Scientist: The target is a LysR family transcriptional regulator from Paenibacillus, possibly one domain of it: MGDIRFGMNKAQIELIVRISEEGSFSKAGGKLNMTQPAVSRAVAAIETELNTVLILRNRKNKLVFTELGELILISFRNILSEFTKIEEFVAAKR

The starting nanobody is: QVQLVETGGGLVQPGGSLRLSCTASGFTISKYFMTWYRQAPGKQRELVAVITSRRGITNYTDSVRGRFTISRDNTKNMVYLQMNSLKPEDTAVYYCNVKRGSSWGQGTQVTVSS

The two are predicted to dock like this:
Amino acid sequence: MGDIRFGMNKAQIELIVRISEEGSFSKAGGKLNMTQPAVSRAVAAIETELNTVLILRNRKNKLVFTELGELILISFRNILSEFTKIEEFVAAKR
Amino acid sequence: QVQLVETGGGLVQPGGSLRLSCTASGFTISKYFMTWYRQAPGKQRELVAVITSRRGITNYTDSVRGRFTISRDNTKNMVYLQMNSLKPEDTAVYYCNVKRGSSWGQGTQVTVSS
Repeated sequence: MGDIRFGMNKAQIELIVRISEEGSFSKAGGKLNMTQPAVSRAVAAIETELNTVLILRNRKNKLVFTELGELILISFRNILSEFTKIEEFVAAKR
Repeated sequence: QVQLVETGGGLVQPGGSLRLSCTASGFTISKYFMTWYRQAPGKQRELVAVITSRRGITNYTDSVRGRFTISRDNTKNMVYLQMNSLKPEDTAVYYCNVKRGSSWGQGTQVTVSS
């Protein structure tokens, strides 16, 4: 089998999902205590890690996810839901 | 005139099945990836399933994976959602959408209740 590994963490996944919810790097950054340049660099790092483009930006600062970005976004939301379940299990044990 | 019309909803018992249809007019779906959304009372509309334009690659929110199947028929300009093993939690109005579009149809009500 092929070995394609991604060195991604929860914060990176949260960033992409937040951008999809807010519709702008600036608004997503505000929710995550990041500047817009920091958000932009983090997105570029994620796209480099995945070796693909997820988000296109036009002159109106309107963000559009690519088709592959939309597929991955669903998986990212699913991953975050699993993190939430883990946190709930840990909290309930205490 | 771009229109998306959802049909096939109804009342069904838990464990039952329904097949939703989305008829598109005013554009050709073959060039677009298509989605199903649902909205339960008092909740935000949530994405359920997507199918891509070229290779028909699909993805699903985890709550429906393994139970729901999105498919498309480009020759009939239609998108489908086969829903099996329905649960009360699946009760919602279901909408299809073309991703870049902002217009929503009327949707089709799915009610899962004994």

Every structure and binding outcome here is predicted, not measured.

True or false: with F33H in CDR1, numbering sequentially along each chain, the binder is predicted to bind less well than the starting design.

Colleague: True. Neither the phenylalanine nor the histidine version settles convincingly on the target, so contacts cannot explain the drop. The start remains the parent sequence, our running best.

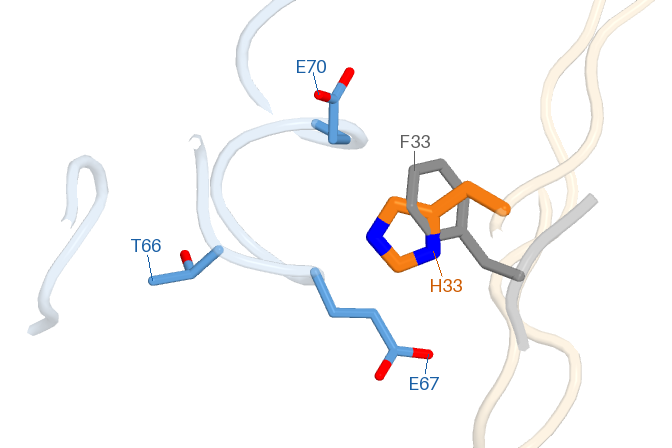
F33H near target Thr66, Glu67 and Glu70, with the old side chain gray, the new one orange and target residues blue. In every panel, a dashed line is a polar contact in that particular model; only those that persist from model to model count as bonds in the text.

Scientist: Is the S53W+K99H variant, edited in CDR2 and CDR3, predicted to be worse than the parent sequence?

Colleague: Yes, it is worse. It adds a bulky indole and trades a lysine for histidine, but with placement still uncertain, neither can be blamed. Both are dropped.

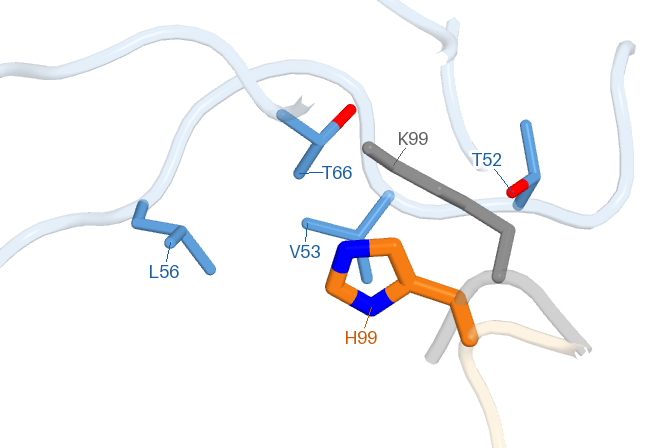
K99H, with the old binder laid onto the new pose, near target Thr52, Val53, Leu56 and Thr66.

Scientist: Does Y32N+S53T, in CDR1 and CDR2, leave predicted affinity intact?

Colleague: No, it drops. An aromatic ring becomes a small amide and a serine gains a methyl, with no dependable interface to explain the result. The parent sequence stays.

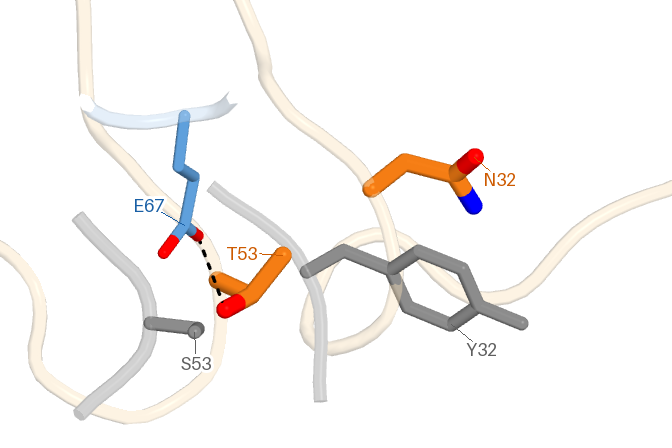
Y32N+S53T near target Glu67.

Scientist: True or false: V50I+N59D+R100F, spanning CDR2 and CDR3, weakens predicted binding.

Colleague: True. The binder becomes more negative and gains hydrophobic bulk, but its position remains unresolved, so the cause is unclear. None is kept.

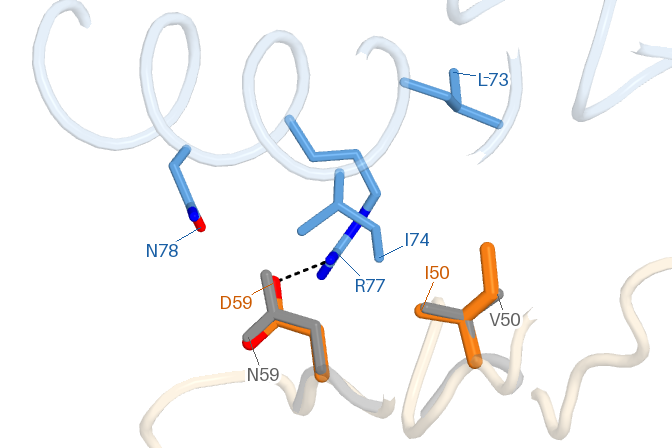
V50I and N59D, with the old binder laid onto the new pose, near target Leu73, Ile74, Arg77 and Asn78.

Scientist: Is the F33H+V50L variant expected to bind worse than the parent sequence?

Colleague: No, it is better, and a credible complex emerges. Binder His33 rests against target Glu67, and binder Leu50 against target Ile74. Since F33H alone did not help, leucine makes the difference here, perhaps by reaching a hydrophobic surface that valine cannot. Both edits enter the parent sequence.

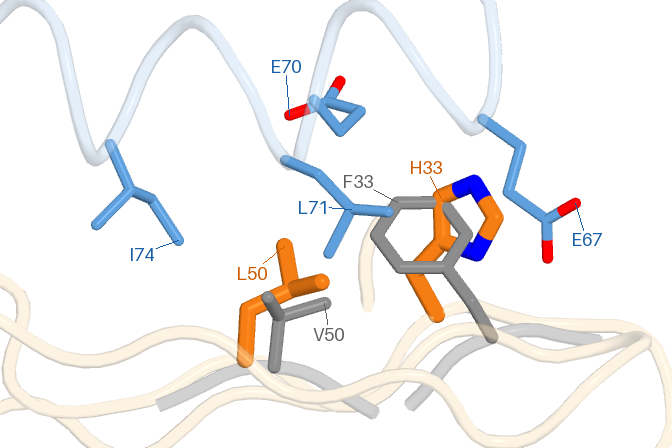
F33H+V50L beside target Glu67, Glu70, Leu71 and Ile74.

Scientist: Does R55S+I57V+N59H, all in CDR2, preserve predicted affinity?

Colleague: No, it falls sharply, and the placement becomes unreliable. In the parent sequence, Arg55 only grazes target Glu67, while Ile57 leans on target Leu71. Binder Asn59 hydrogen-bonds to the target's Leu71 backbone and Ser75, and touches its Ile74. Replacing that well-connected amide is a plausible cause, though the edits are not separated. All are discarded.

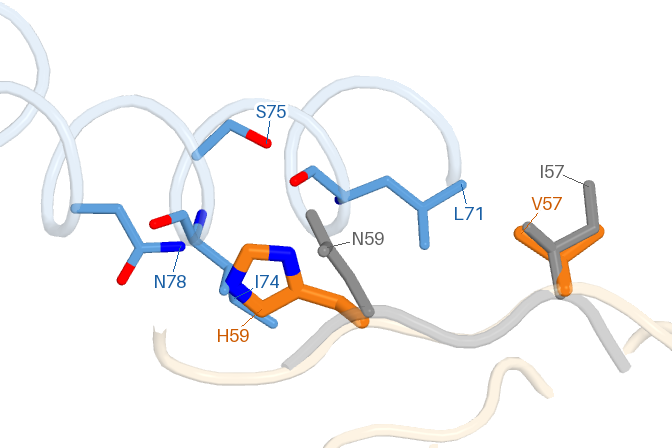
I57V and N59H, with the variant laid onto the earlier pose, near target Leu71, Ile74, Ser75 and Asn78.

Scientist: True or false: with L50F, the binder is predicted to bind less well than the parent sequence.

Colleague: True. Binder Leu50 fits against target Ile74, whereas phenylalanine leaves no trustworthy arrangement. Both are hydrophobic, so shape probably matters, with a rigid ring fitting less easily. Leucine stays.

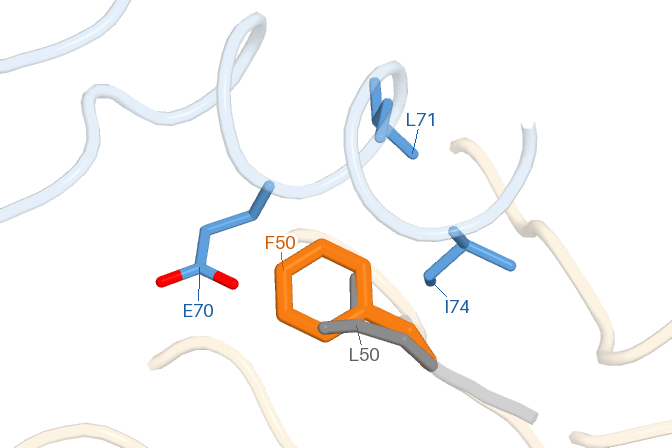
L50F near target Glu70, Leu71 and Ile74.

Scientist: Is the T52Y+R54Q variant, in CDR2, a worse binder in the predictions?

Colleague: Yes, much worse, with no settled complex. Binder Thr52 had hydrogen-bonded to target Glu67 and nestled against both it and Leu71, while binder Arg54 only brushed Glu67. Tyrosine may be too large for that spot, though the lost positive charge could also count. Neither is kept.

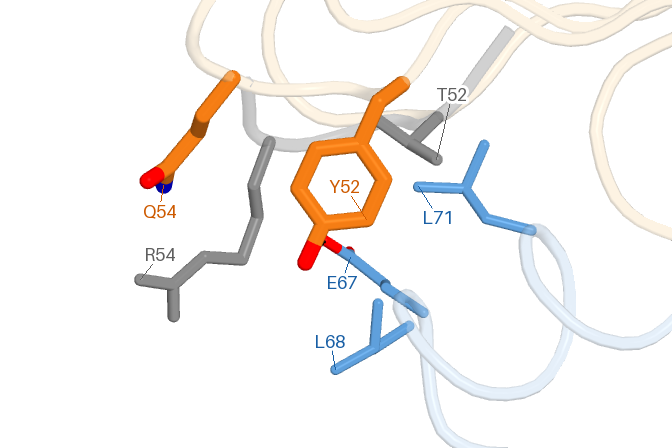
T52Y+R54Q near target Glu67, Leu68 and Leu71.

Scientist: Does K99H on its own leave predicted affinity intact?

Colleague: It actually increases it. Binder Lys99 formed a salt bridge with target Glu70. His99 stays against that glutamate and hydrogen-bonds to it, while binder Arg100 gains a salt bridge there. Sharing Glu70 between two neighbors may explain the gain. The earlier pairing with S53W came before the binder had a defined site. His99 joins the parent sequence.

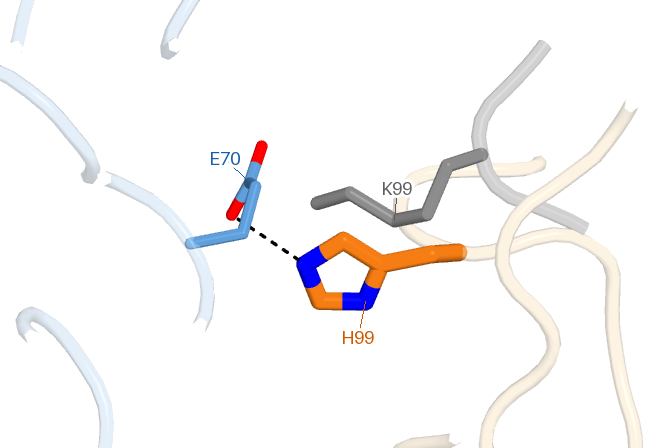
K99H beside target Glu70.

Scientist: True or false: H33K+H99Y lowers predicted affinity relative to the parent sequence.

Colleague: True, by a wide margin, and the docking becomes uncertain. The binder's His33 had contacted target Glu67, and its His99 had hydrogen-bonded to target Glu70. Lysine looks attractive beside an acid, but compact polar rings may fit better than either replacement. We cannot tell which edit costs more, and both histidines stay.

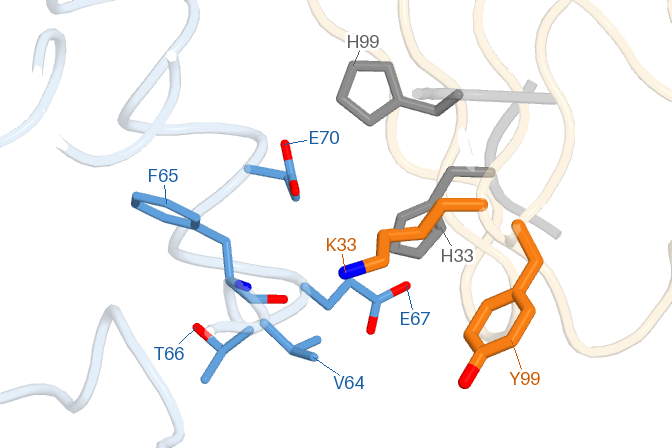
H33K+H99Y near target Val64, Phe65, Thr66, Glu67 and Glu70.

Scientist: Is the R54K+I57L variant, in CDR2, predicted to be worse?

Colleague: No, it is better. Where binder Arg54 hardly reached target Glu67, Lys54 hydrogen-bonds to it through its backbone. Binder Leu57 keeps isoleucine's hydrophobic contact with target Leu71. The loop may be seated better, although neither edit can claim the credit alone. Both carry forward.

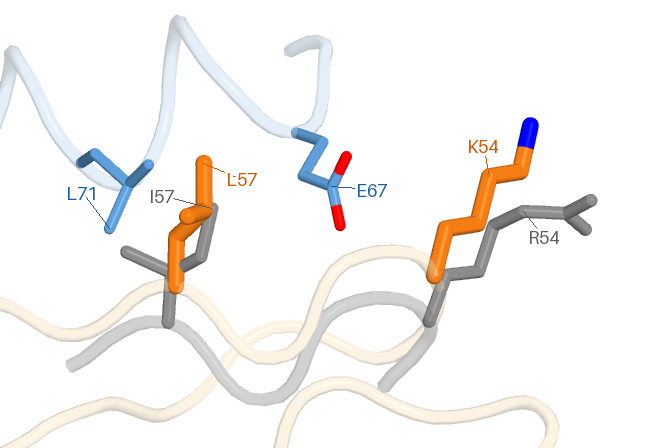
R54K+I57L beside target Glu67 and Leu71.

Scientist: Does K54D+R100Y maintain the predicted affinity?

Colleague: No, it drops steeply, leaving no reliable binding mode. Aspartate puts a negative charge where binder Lys54 bonded through its backbone to target Glu67. Tyrosine removes binder Arg100's salt bridge with target Glu70. That arginine also sat near the like-charged target Arg77, but any relief seems outweighed. The parent sequence is unchanged.

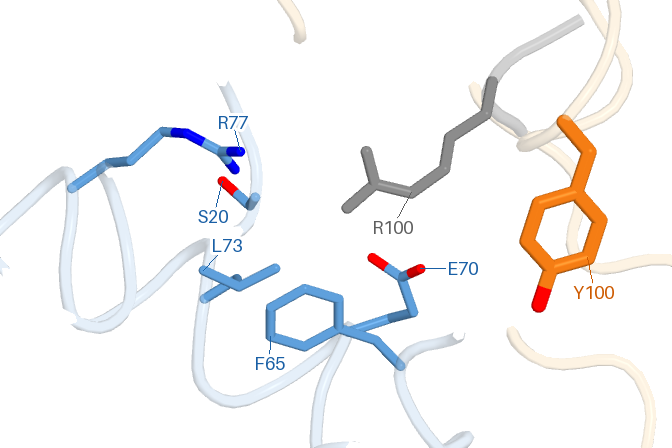
R100Y, with the variant laid onto the earlier pose, near target Ser20, Phe65, Glu70, Leu73 and Arg77.

Scientist: True or false: with S53W+R55T+T58S in CDR2, the binder is expected to bind less well.

Colleague: False; predicted binding improves. Binder Arg55 had a backbone hydrogen bond and a salt bridge to target Glu67. Thr55 keeps the first and replaces the second with a side-chain hydrogen bond. Binder positions 53 and 58 remain peripheral, skimming target Glu67 and Leu71 respectively, and binder His33 loses a contact with target Glu70. A short hydroxyl side chain may suit Glu67, but the gain belongs to the trio, which enters the parent sequence.

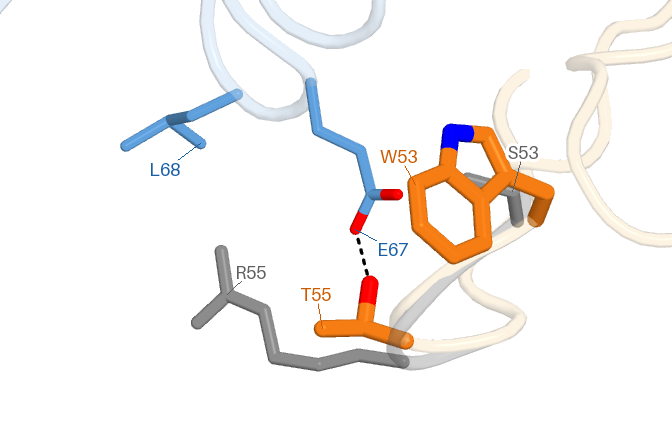
S53W and R55T near target Glu67 and Leu68.

Scientist: Is the H33F variant, which restores the starting residue, predicted to be worse?

Colleague: Yes, far worse. Binder His33 lies against target Glu67, and with phenylalanine the complex is no longer well defined. A purely nonpolar ring probably suits this acidic patch poorly. Histidine stays, and its value evidently depends on context, since it did not help the starting design.

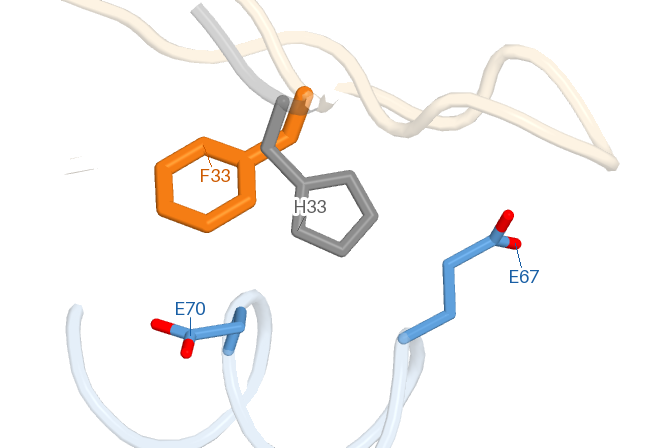
H33F near target Glu67 and Glu70.

Scientist: Does T55G leave predicted affinity intact?

Colleague: No, it drops. Binder Gly55 retains the backbone hydrogen bond to target Glu67 but lacks threonine's side-chain bond. Binder His33 regains contact with target Glu70, without making up the loss. This suggests the hydroxyl contributes, though glycine may also loosen the loop. Threonine is retained.

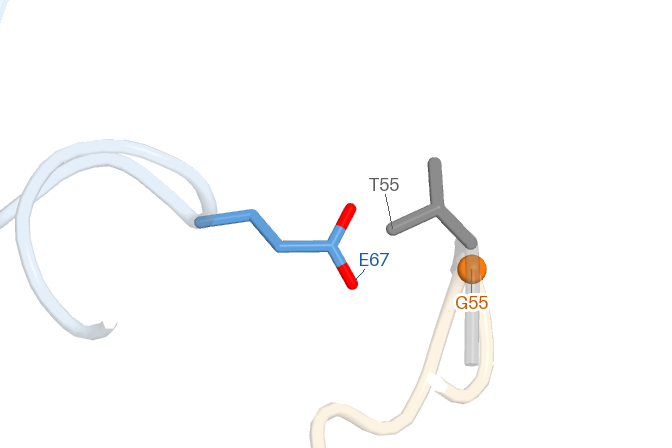
T55G beside target Glu67.

Scientist: True or false: L50V+T52I+R100K reduces predicted binding.

Colleague: True, greatly, and the binder has no convincing position. Valine shortens the side chain that met target Ile74, and isoleucine removes the hydroxyl that bonded to target Glu67. Lysine keeps the charge but may not reproduce binder Arg100's reach to both Glu70 and the Ser20 backbone on the target. Any could be responsible, and none is kept.

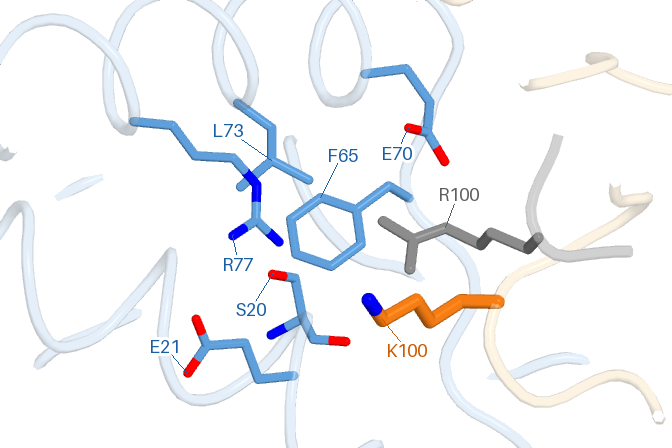
R100K near target Ser20, Glu21, Phe65, Glu70, Leu73 and Arg77.

Scientist: Is the T52H+T55N variant predicted to bind worse than the parent sequence?

Colleague: Yes, much worse, with an unresolved placement. Both binder threonines had hydrogen-bonded to target Glu67, and Thr52 also touched target Leu71. Histidine and asparagine can donate hydrogen bonds too, so size and geometry are the likelier problem. Both threonines stay.

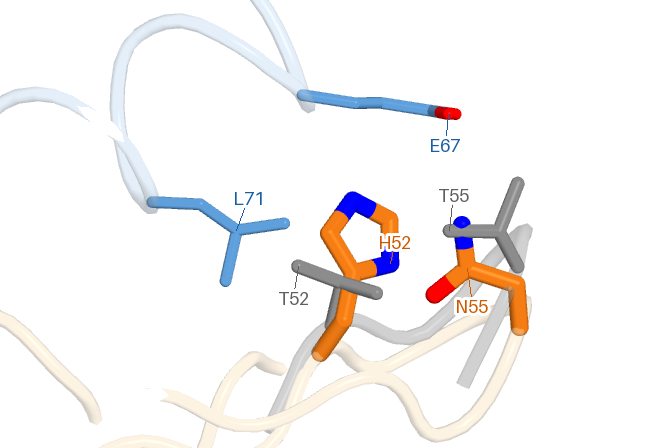
T52H+T55N near target Glu67 and Leu71.

Scientist: Which design comes out best overall?

Colleague: The one carrying F33H+V50L+S53W+R54K+R55T+I57L+T58S+K99H. It is predicted to bind far better than the start, with moderate confidence in its interface: QVQLVETGGGLVQPGGSLRLSCTASGFTISKYHMTWYRQAPGKQRELVALITWKTGLSNYTDSVRGRFTISRDNTKNMVYLQMNSLKPEDTAVYYCNVHRGSSWGQGTQVTVSS

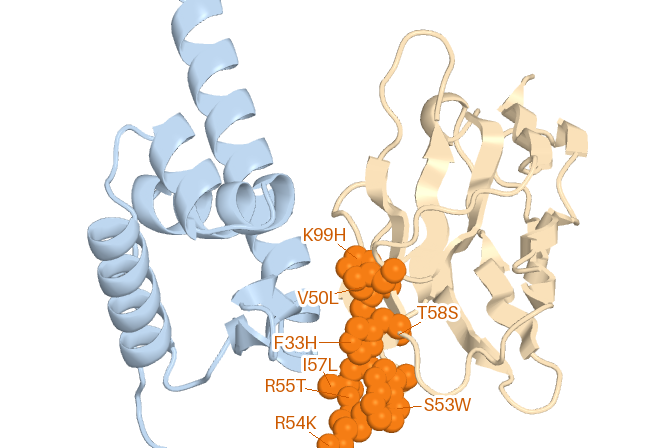
The final complex, with the target pale blue, the binder pale orange and side chains that differ from the start as orange spheres.

Scientist: What does this target want from a binder?

Colleague: The predictions favor polar partners for two glutamates on a target helix, with aliphatic contacts alongside. Target Glu67 takes hydrogen bonds from binder Thr52, Thr55 and the backbones at 54 and 55, with His33 resting against it. Target Glu70 pairs with binder His99 and Arg100, and that arginine also reaches the target's Ser20 backbone.

For the hydrophobic patch, binder Leu50 and framework Leu47 cover target Ile74, while binder Leu57 and Thr52 meet target Leu71. Binder Asn59 bonds to the target's Leu71 backbone and Ser75. Framework Tyr60 and Asp62 add hydrogen bonds to target Asn78, although Asp62 sits near the like-charged target Glu82.

Single edits argue against phenylalanine at binder position 33 or 50 and glycine at 55. Less directly, combined edits warn against enlarging Thr52, placing an acid at 54, or replacing Asn59 or Arg100. Around the glutamates, the predictions seem to favor well-fitting hydrogen-bond donors over positive charge alone.